# Fitting an antibody to a DUF493 protein

Let's begin with a leucine, the very last residue of its chain. It lay on a surface of helices, strands and loops in our target, a DUF493 domain-containing protein from Bdellovibrionota.

Here was the target: MNDKLKELLDNEYVWPAHYTFKFIVSSDRLGELVEILGNGVEVKESAKGNYVSVTLHAKMDSSDEVLELYKRAAVVKGVISL

And here was the starting antibody Fv: VH: QVQLQESGPGLVKPSETLSLTCTVSGGSINGKYLEWGWIRQPPGKGLEWIGSIINTIWLEYNPSLKSRVTISVDTSKNQFSLKMNSMTAADTAVYYCARRYVGYFFPGGPLIWNGGWYWGQGTLVTVSS VL: QSALTQPPSVSGAPGQRVAISCTGSSANIGSDEGVHWYQQLPRTAPKLLIYGNSRRASGVPDRFSGSQSGTSASLVITGLQPEDEADYFCQSYDDSLDAHVFGTGTKVTVL

Computed backbone of the complex, before any changes:
């Protein structure tokens, strides 16, 4: 599975490249996700206010670096990686 | 094979509320990394995204329509719906429901990165007195 | 409201090459979302041709190709066939509007 995502990333990007991460997380877990991603994120609230969208624009050196950040974010319960 | 079918009235009076339903067959509306949306096309004109829901939890609306649009999901019926208040003649259009993959799919899903829209057949809604 | 500009029409004889431009901004075409292309035959729903700038949807012939550079995208049809006569729309996501945005549409006429 990770090997197929790595192949997809390597086919789409020439590293280093700017990559946009986008996540959906419950509002009460935003702090957990921000601790992983850092302070440079953009946050938007859902119409209902119980979920937030978190966007990080980052320069990435490789597909492995992208995969590692997805793995770190996945520890936040219920996070959806877009 | 996932199929989408719009249903609802073909005629709505000015100032009234449009209510449309999209029935999903051949797949679950609860599928991971799916965006379910409503898009309209006035006769002979271009396409306008109305709004959508991602993963049955994240609602987005076109800012120009947001004040009068509500999208909802009924997972027990495998359906999602559109309500649009205060209809006018300018809202006459073919209304499509549609789906797309968003993000990457892990684990167990297709590895598709921000796909394009797959469309239902569309239903004409005319706003006339 | 559309944020992406397309020519109103292009034409070509059978076998020729036509190109359809789609012009936007860094907030939409220049973003990571990519550009998607649809064919719409008369009185039918749009059909996905190209997604993610250059990826052909299942069953789409090789004579359809897409590309993106800067704030513009292009759909190219080579070996133009009579059945290619249709309307074509580009589409992307605009990060500043927080909205899916479609192109103004291009009618392809086969001469």
């Amino acid at each position: 599975m990770n090997d197929k995502l790595k192949e997809l990333l390597d086919n789409e990007y020439v590293w280093p490249a700017h990559y946009t991460f986008k996540f959906i997380v419950s509002s009460d877990r935003l702090g957990e996700l921000v601790e992983i991603l850092g302070n440079g994120v953009e946050v938007k609230e859902s119409a209902k206010g119980n979920y937030v969208s978190v966007t990080l624009h980052a320069k990435m050196d490789s597909s492995d670096e992208v995969l590692e950040l997805y793995k770190r974010a996945a520890v936040v319960k219920g996070v959806i990686s877009l | 094979q996932v199929q989408l079918q719009e249903s609802g009235p073909g005629l709505v009076k000015p100032s009234e509320t449009l209510s449309l339903t999209c029935t999903v067959s051949g797949g679950s509306i609860n599928g991971k990394y799916l965006e379910w949306g409503w898009i309209r096309q006035p006769p002979g004109k271009g396409l306008e995204w109305i709004g959508s829901i991602i993963n049955t939890i994240w609602l987005e609306y076109n800012p120009s329509l947001k004040s009068r649009v509500t999208i909802s999901v009924d997972t027990s019926k495998n359906q999602f719906s559109l309500k649009m208040n205060s209809m006018t003649a300018a809202d006459t259009a073919v209304y499509y429901c549609a789906r797309r993959y968003v993000g990457y799919f892990f684990p167990g899903g297709p590895l598709i990165w921000n796909g394009g829209w797959y469309w239902g057949q569309g239903t004409l809604v005319t706003v006339s007195s | 409201q559309s944020a992406l500009t397309q020519p109103p029409s292009v034409s070509g004889a059978p076998g020729q090459r036509v190109a359809i431009s789609c012009t936007g901004s860094s907030a939409n075409i220049g973003s990571d979302e990519g550009v998607h292309w649809y064919q719409q035959l008369p009185r039918t729903a749009p059909k996905l041709l190209i997604y993610g700038n250059s990826r052909r949807a299942s069953g789409v012939p090789d004579r359809f190709s897409g590309s993106q550079s800067g704030t513009s995208a292009s759909l190219v049809i080579t070996g133009l066939q009579p059945e290619d006569e249709a309307d074509y729309f580009c589409q992307s996501y605009d990060d500043s509007l927080d909205a899916h945005v479609f192109g103004t549409g291009t009618k392809v006429t086969v001469l």

Every structure and outcome you'll meet was predicted by a model, and none was measured at the bench. Antibody residues carry HC or LC, for heavy or light chain, and are numbered sequentially along each chain; unprefixed residues are the target's. Each step was compared with the baseline, the best design up to that point. The starting design had no reliably predicted position on the target.

## 1. HC Gly103Asn and LC Arg55Gln

With HC Gly103Asn in CDR-H3 and LC Arg55Gln in CDR-L2, predicted affinity fell. One replacement restricted a flexible backbone and the other removed a positive charge, but neither design docked convincingly, so contacts offered no explanation.

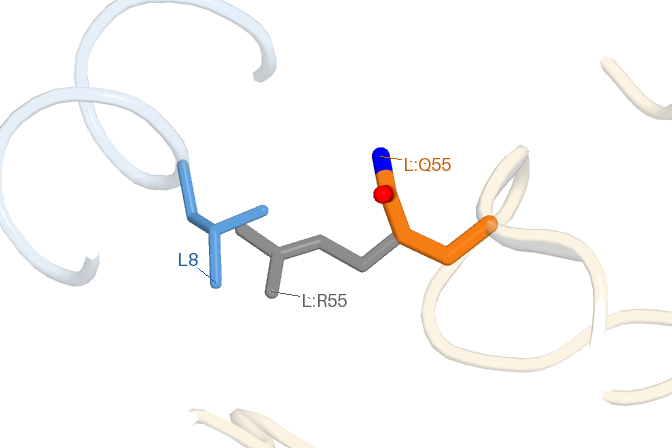
LC Arg55Gln near target Leu8, with the old binder overlaid on the new pose, the old side chain gray, the new one orange and the target blue. Throughout, dashed lines are the polar contacts of just the one model drawn; some don't hold up in repeat predictions, and the text doesn't count them.

## 2. HC Gly103Asn and HC Phe106Leu

Pairing HC Gly103Asn with HC Phe106Leu also lowered predicted affinity. CDR-H3 gained an amide and lost an aromatic ring, and the antibody's placement stayed uncertain.

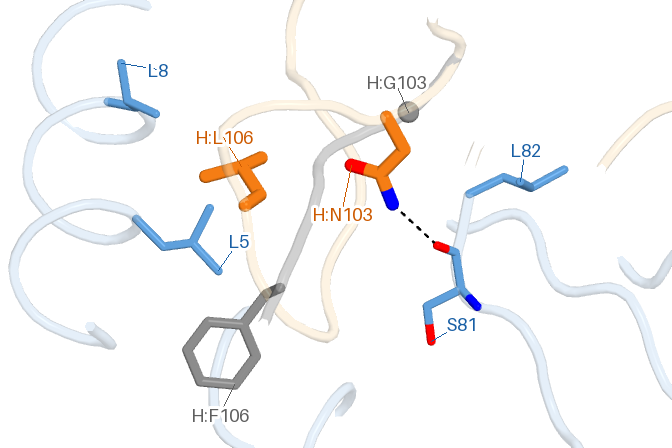
HC Gly103Asn and HC Phe106Leu, overlaid on the new pose near target Leu5, Leu8, Ser81 and Leu82.

## 3. HC Asn55Ile and HC Trp58Lys

Over in CDR-H2, HC Asn55Ile and HC Trp58Lys brought predicted affinity down. A polar side chain became greasy and a large aromatic became charged, again without a trustworthy interface to inspect.

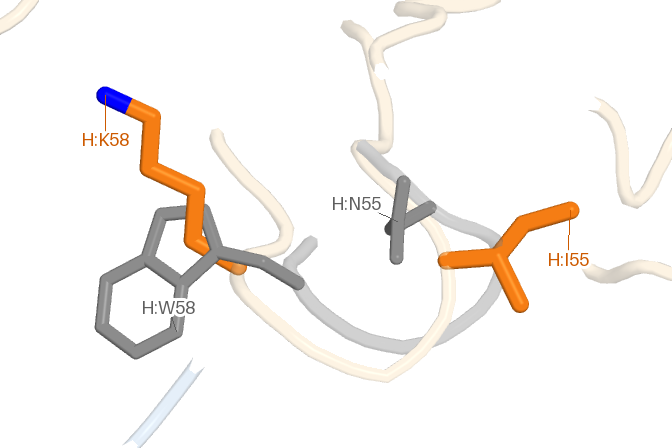
HC Asn55Ile and HC Trp58Lys, with the old binder overlaid on the new pose.

## 4. HC Leu59Ile and LC Asp32Ser

HC Leu59Ile in CDR-H2 and LC Asp32Ser in CDR-L1 left predicted affinity about level. Moving a side-chain branch and removing a charge did not settle the pose, and the start remained the baseline.

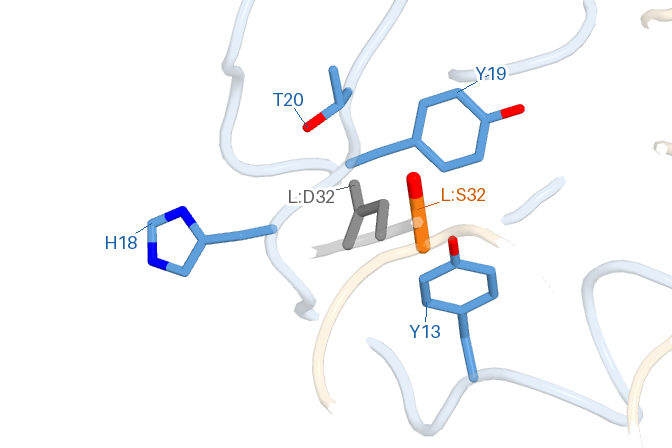
LC Asp32Ser near target Tyr13, His18, Tyr19 and Thr20.

## 5. HC Phe106Leu and LC Asp32Leu

Next came HC Phe106Leu with LC Asp32Leu, and predicted affinity fell. The complex was still too uncertain to tell us why.

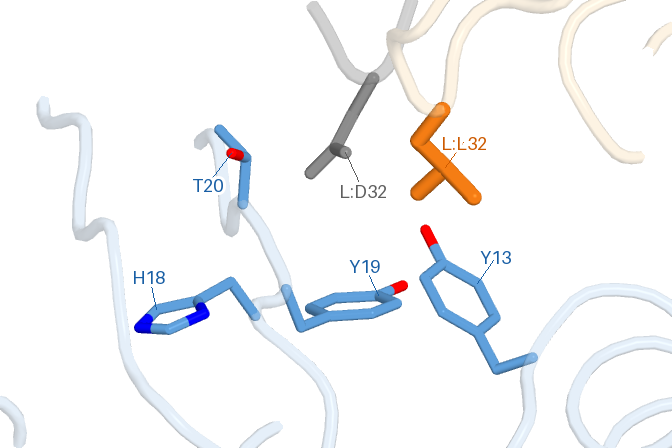
LC Asp32Leu near target Tyr13, His18, Tyr19 and Thr20.

## 6. HC Ile57Val and HC Trp58Phe

With HC Ile57Val and HC Trp58Phe, predicted affinity rose sharply. Now we had a defined interface. HC Val57 rested on Tyr51, while HC Phe58 lay against Ile24, Glu45, Ser46, Tyr51, Val52 and Ser53, a patch formed mostly by strands.

Notice that both CDR-H2 side chains shrank but stayed hydrophobic. Perhaps the originals were too bulky to lie snugly there, though we couldn't separate their effects. Both replacements entered the baseline.

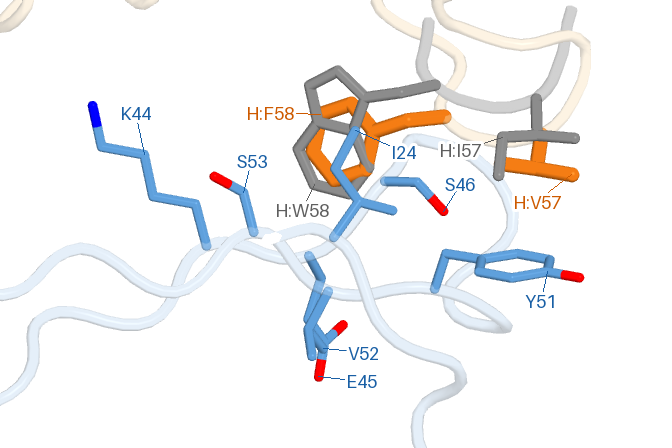
HC Ile57Val and HC Trp58Phe beside target Ile24, Ser46, Tyr51 and Ser53.

## 7. HC Phe58Gln and LC Arg55Gln

HC Phe58Gln and LC Arg55Gln sent predicted affinity steeply down. In the baseline, HC Phe58 covered the strand patch and LC Arg55 formed a salt bridge with Glu12. With glutamines in their places, the model could no longer position the antibody reliably. Losing the ring, the charge or both could have been responsible.

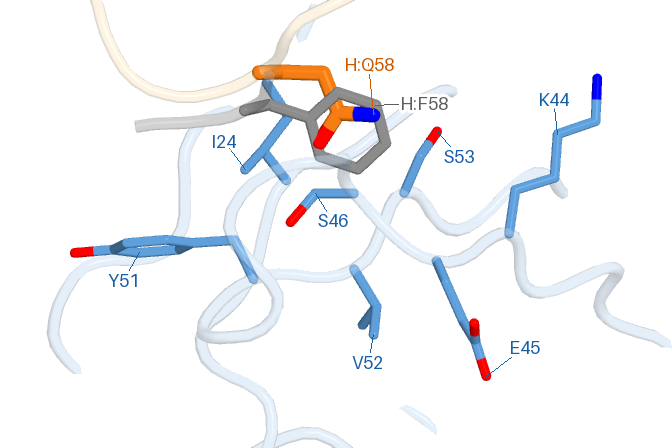
HC Phe58Gln with target Ile24, Glu45, Tyr51 and Ser53.

## 8. HC Leu59Val and LC Asp95Leu

After HC Leu59Val and, in CDR-L3, LC Asp95Leu, predicted affinity fell. HC Val59 kept the leucine's backbone hydrogen bond with Ala47 and its packing against Ala47 and Lys48, and added a backbone bond to Ser46. LC Asp95 had only grazed Lys44, and LC Leu95 only grazed Lys22 and His57. CDR-H3 gained contacts around Lys4, Leu8 and Tyr13, although HC Ile112 left Leu8. None of this clearly explained the fall.

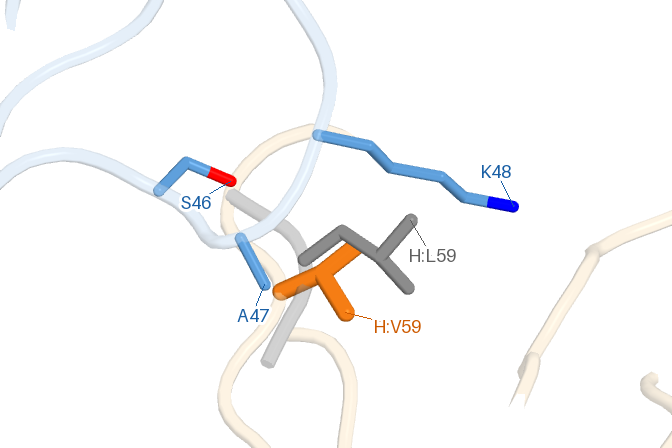
HC Leu59Val beside target Ser46, Ala47 and Lys48.

## 9. HC Tyr101Arg and HC Trp113Arg

In CDR-H3, HC Tyr101Arg and HC Trp113Arg raised predicted affinity. HC position 101 had no consistent target contact before or after. But where HC Trp113 had merely brushed Glu12, HC Arg113 hydrogen-bonded to Tyr19 and to the backbones of Thr20 and Leu82, our terminal leucine.

Elsewhere, HC Val102 met Leu82, HC Leu111 reached Met1 and LC Asp32 bonded to Tyr13, while HC Ile112 lost Leu8. Arginine's long reach and hydrogen-bond donors plausibly suited the oxygens around HC position 113, but an indirect effect of HC Arg101 remained possible. Both were carried forward.

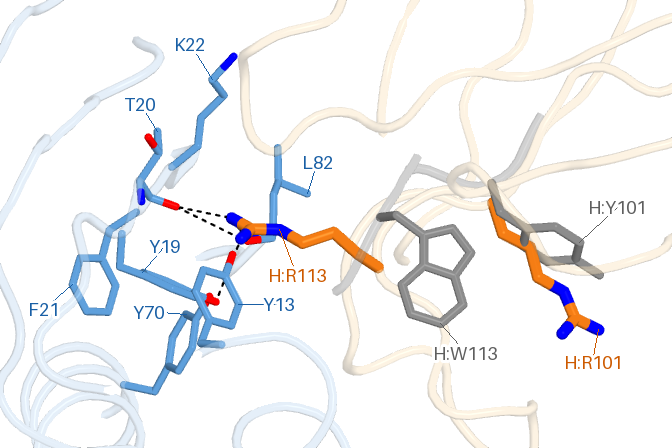
HC Tyr101Arg and HC Trp113Arg with target Tyr19, Thr20, Tyr70 and Leu82.

## 10. HC Leu59Met and HC Tyr104Met

HC Leu59Met with HC Tyr104Met lowered predicted affinity. HC Met59 preserved the backbone bonds but leaned on Lys48 instead of Ala47. In CDR-H3, HC Met104 added Leu9 and Tyr70 to the tyrosine's contact with Leu5. Meanwhile, HC Leu111 came away from Met1 and Leu8, and HC Arg113 lost its bond to Leu82. Those losses may have outweighed the new packing.

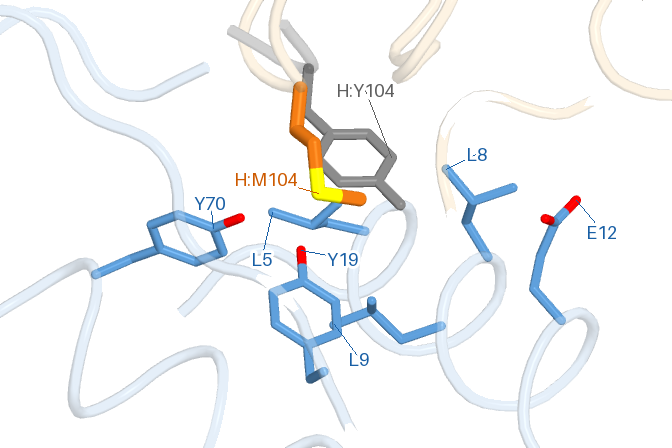
HC Tyr104Met among target Leu5, Leu8, Leu9 and Tyr70.

## 11. HC Tyr33Ala and HC Tyr104Phe

When HC Tyr33Ala joined HC Tyr104Phe, predicted affinity dropped. HC Phe104 touched Leu8 and Tyr70 as well as Leu5, but in CDR-H1, HC Ala33 lost the tyrosine's packing against Ile80. Uncovering that hydrophobic residue was a plausible cost, although the missing hydroxyl at HC position 104 could also have mattered.

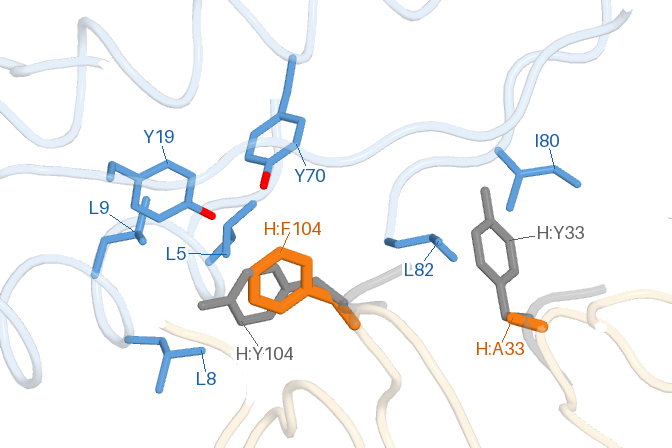
HC Tyr33Ala and HC Tyr104Phe with target Leu5, Leu8, Tyr70 and Ile80.

## 12. HC Leu59Thr and HC Gly103Val

HC Leu59Thr and HC Gly103Val produced a large fall in predicted affinity. HC Thr59 retained the leucine's contacts, and HC Val103 pressed against Leu82, which the glycine had scarcely reached. But look further out: HC Tyr104 lost Leu5, HC Leu111 lost Met1, and LC Asp32 lost its bond to the Thr20 backbone. One reading was that a branched residue in place of glycine distorted CDR-H3, though the threonine couldn't be cleared.

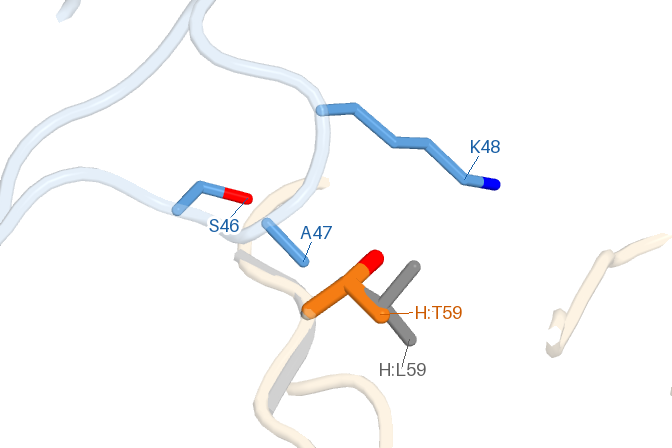
HC Leu59Thr beside target Ser46, Ala47 and Lys48.

## 13. HC Leu59Phe and LC Asp95Ser

With HC Leu59Phe and LC Asp95Ser, predicted affinity rose. HC Phe59 kept the backbone bonds to Ser46 and Ala47 and extended its packing from Ala47 to Lys48. New hydrogen bonds joined the backbone of framework residue HC Ile71 to Lys48, and HC Arg113 to Tyr70.

LC Asp95 had by then formed a salt bridge with Lys22, whereas LC Ser95 made no lasting contact. A better fit along the target loop may have more than covered that loss. Both replacements joined the baseline.

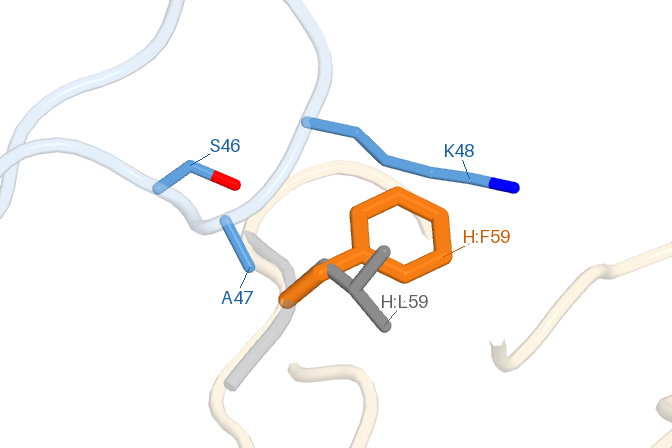
HC Leu59Phe beside target Ser46, Ala47 and Lys48.

## 14. HC Phe58Gly and HC Phe59Leu

Following HC Phe58Gly and HC Phe59Leu, predicted affinity plunged. The rings had spanned the strand patch and adjoining loop, and without them no dependable pose emerged. Since earlier baselines had docked with HC Leu59, suspicion fell mainly on the glycine, which left nothing to cover Ile24 and Tyr51.

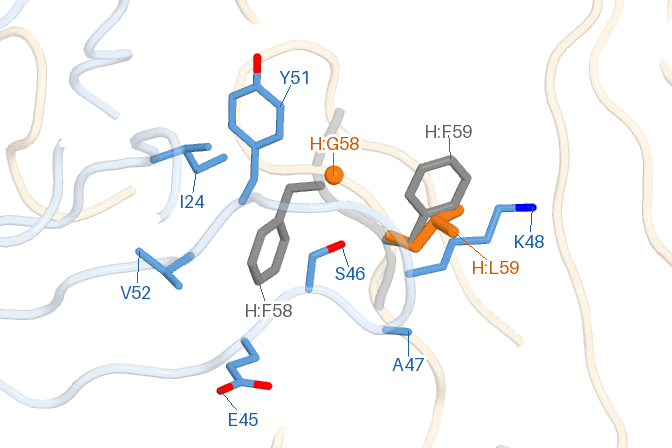
HC Phe58Gly and HC Phe59Leu, overlaid on the earlier pose near target Ile24, Ala47, Lys48 and Tyr51.

## 15. HC Val57Ile and HC Gly103Asn

HC Val57Ile together with HC Gly103Asn made predicted affinity fall sharply. The antibody adopted a different pose. HC Ile57 sat against Ile80, whereas the valine had met Tyr51, and HC Asn103 lost the glycine's faint contact with Ser81 and Leu82. Extra bulk at either position might have upset the fit.

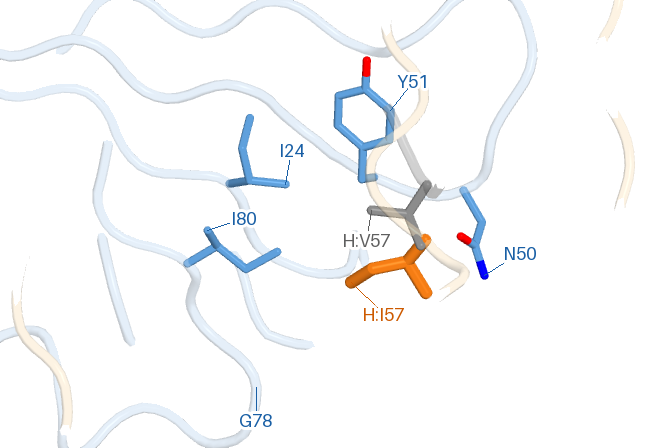
HC Val57Ile with target Ile24, Tyr51 and Ile80.

## What this target wanted

The best design came from step 13, with predicted affinity far above the start. It carried HC Ile57Val, HC Trp58Phe, HC Leu59Phe, HC Tyr101Arg, HC Trp113Arg and LC Asp95Ser.

Its sequence was: VH: QVQLQESGPGLVKPSETLSLTCTVSGGSINGKYLEWGWIRQPPGKGLEWIGSIINTVFFEYNPSLKSRVTISVDTSKNQFSLKMNSMTAADTAVYYCARRRVGYFFPGGPLIRNGGWYWGQGTLVTVSS VL: QSALTQPPSVSGAPGQRVAISCTGSSANIGSDEGVHWYQQLPRTAPKLLIYGNSRRASGVPDRFSGSQSGTSASLVITGLQPEDEADYFCQSYDSSLDAHVFGTGTKVTVL

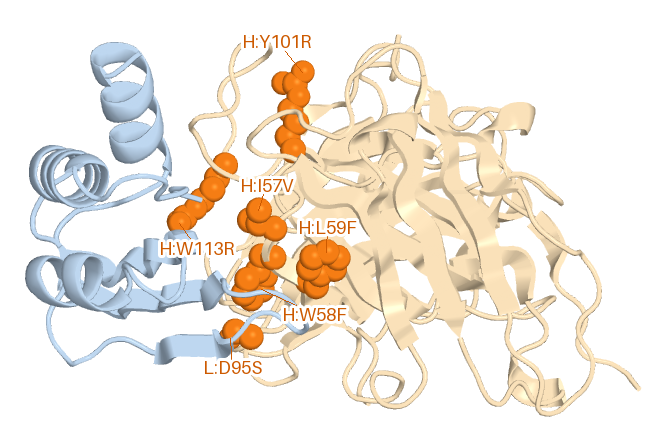
The whole final complex, with the target pale blue, the binder pale orange and side chains that differ from the start as orange spheres.

So what should you take home? Replacements always came in pairs, so single-position preferences remained inferences. In CDR-H2, the predictions favored a small hydrophobic HC Val57 against Tyr51, an aromatic HC Phe58 across the strands, and another ring, HC Phe59, along Ala47 and Lys48 with its backbone hydrogen-bonded to that loop.

In CDR-H3, they favored a long hydrogen-bond donor, HC Arg113, reaching Tyr19, Thr20, Tyr70 and Leu82. The large side chains of HC Tyr104, HC Phe105 and HC Leu111 covered the helix around Leu5, while HC Tyr33 covered Ile80 and HC Val102 met Leu82. Acidic residues completed the interface: HC Glu60 paired with Lys44, LC Glu33 paired with Lys22, and LC Asp32 bonded to Tyr13 and Thr20.

The predictions went against designs that removed the ring at HC position 58 or 33, enlarged HC Gly103, or gained local packing while giving up contacts elsewhere in CDR-H3.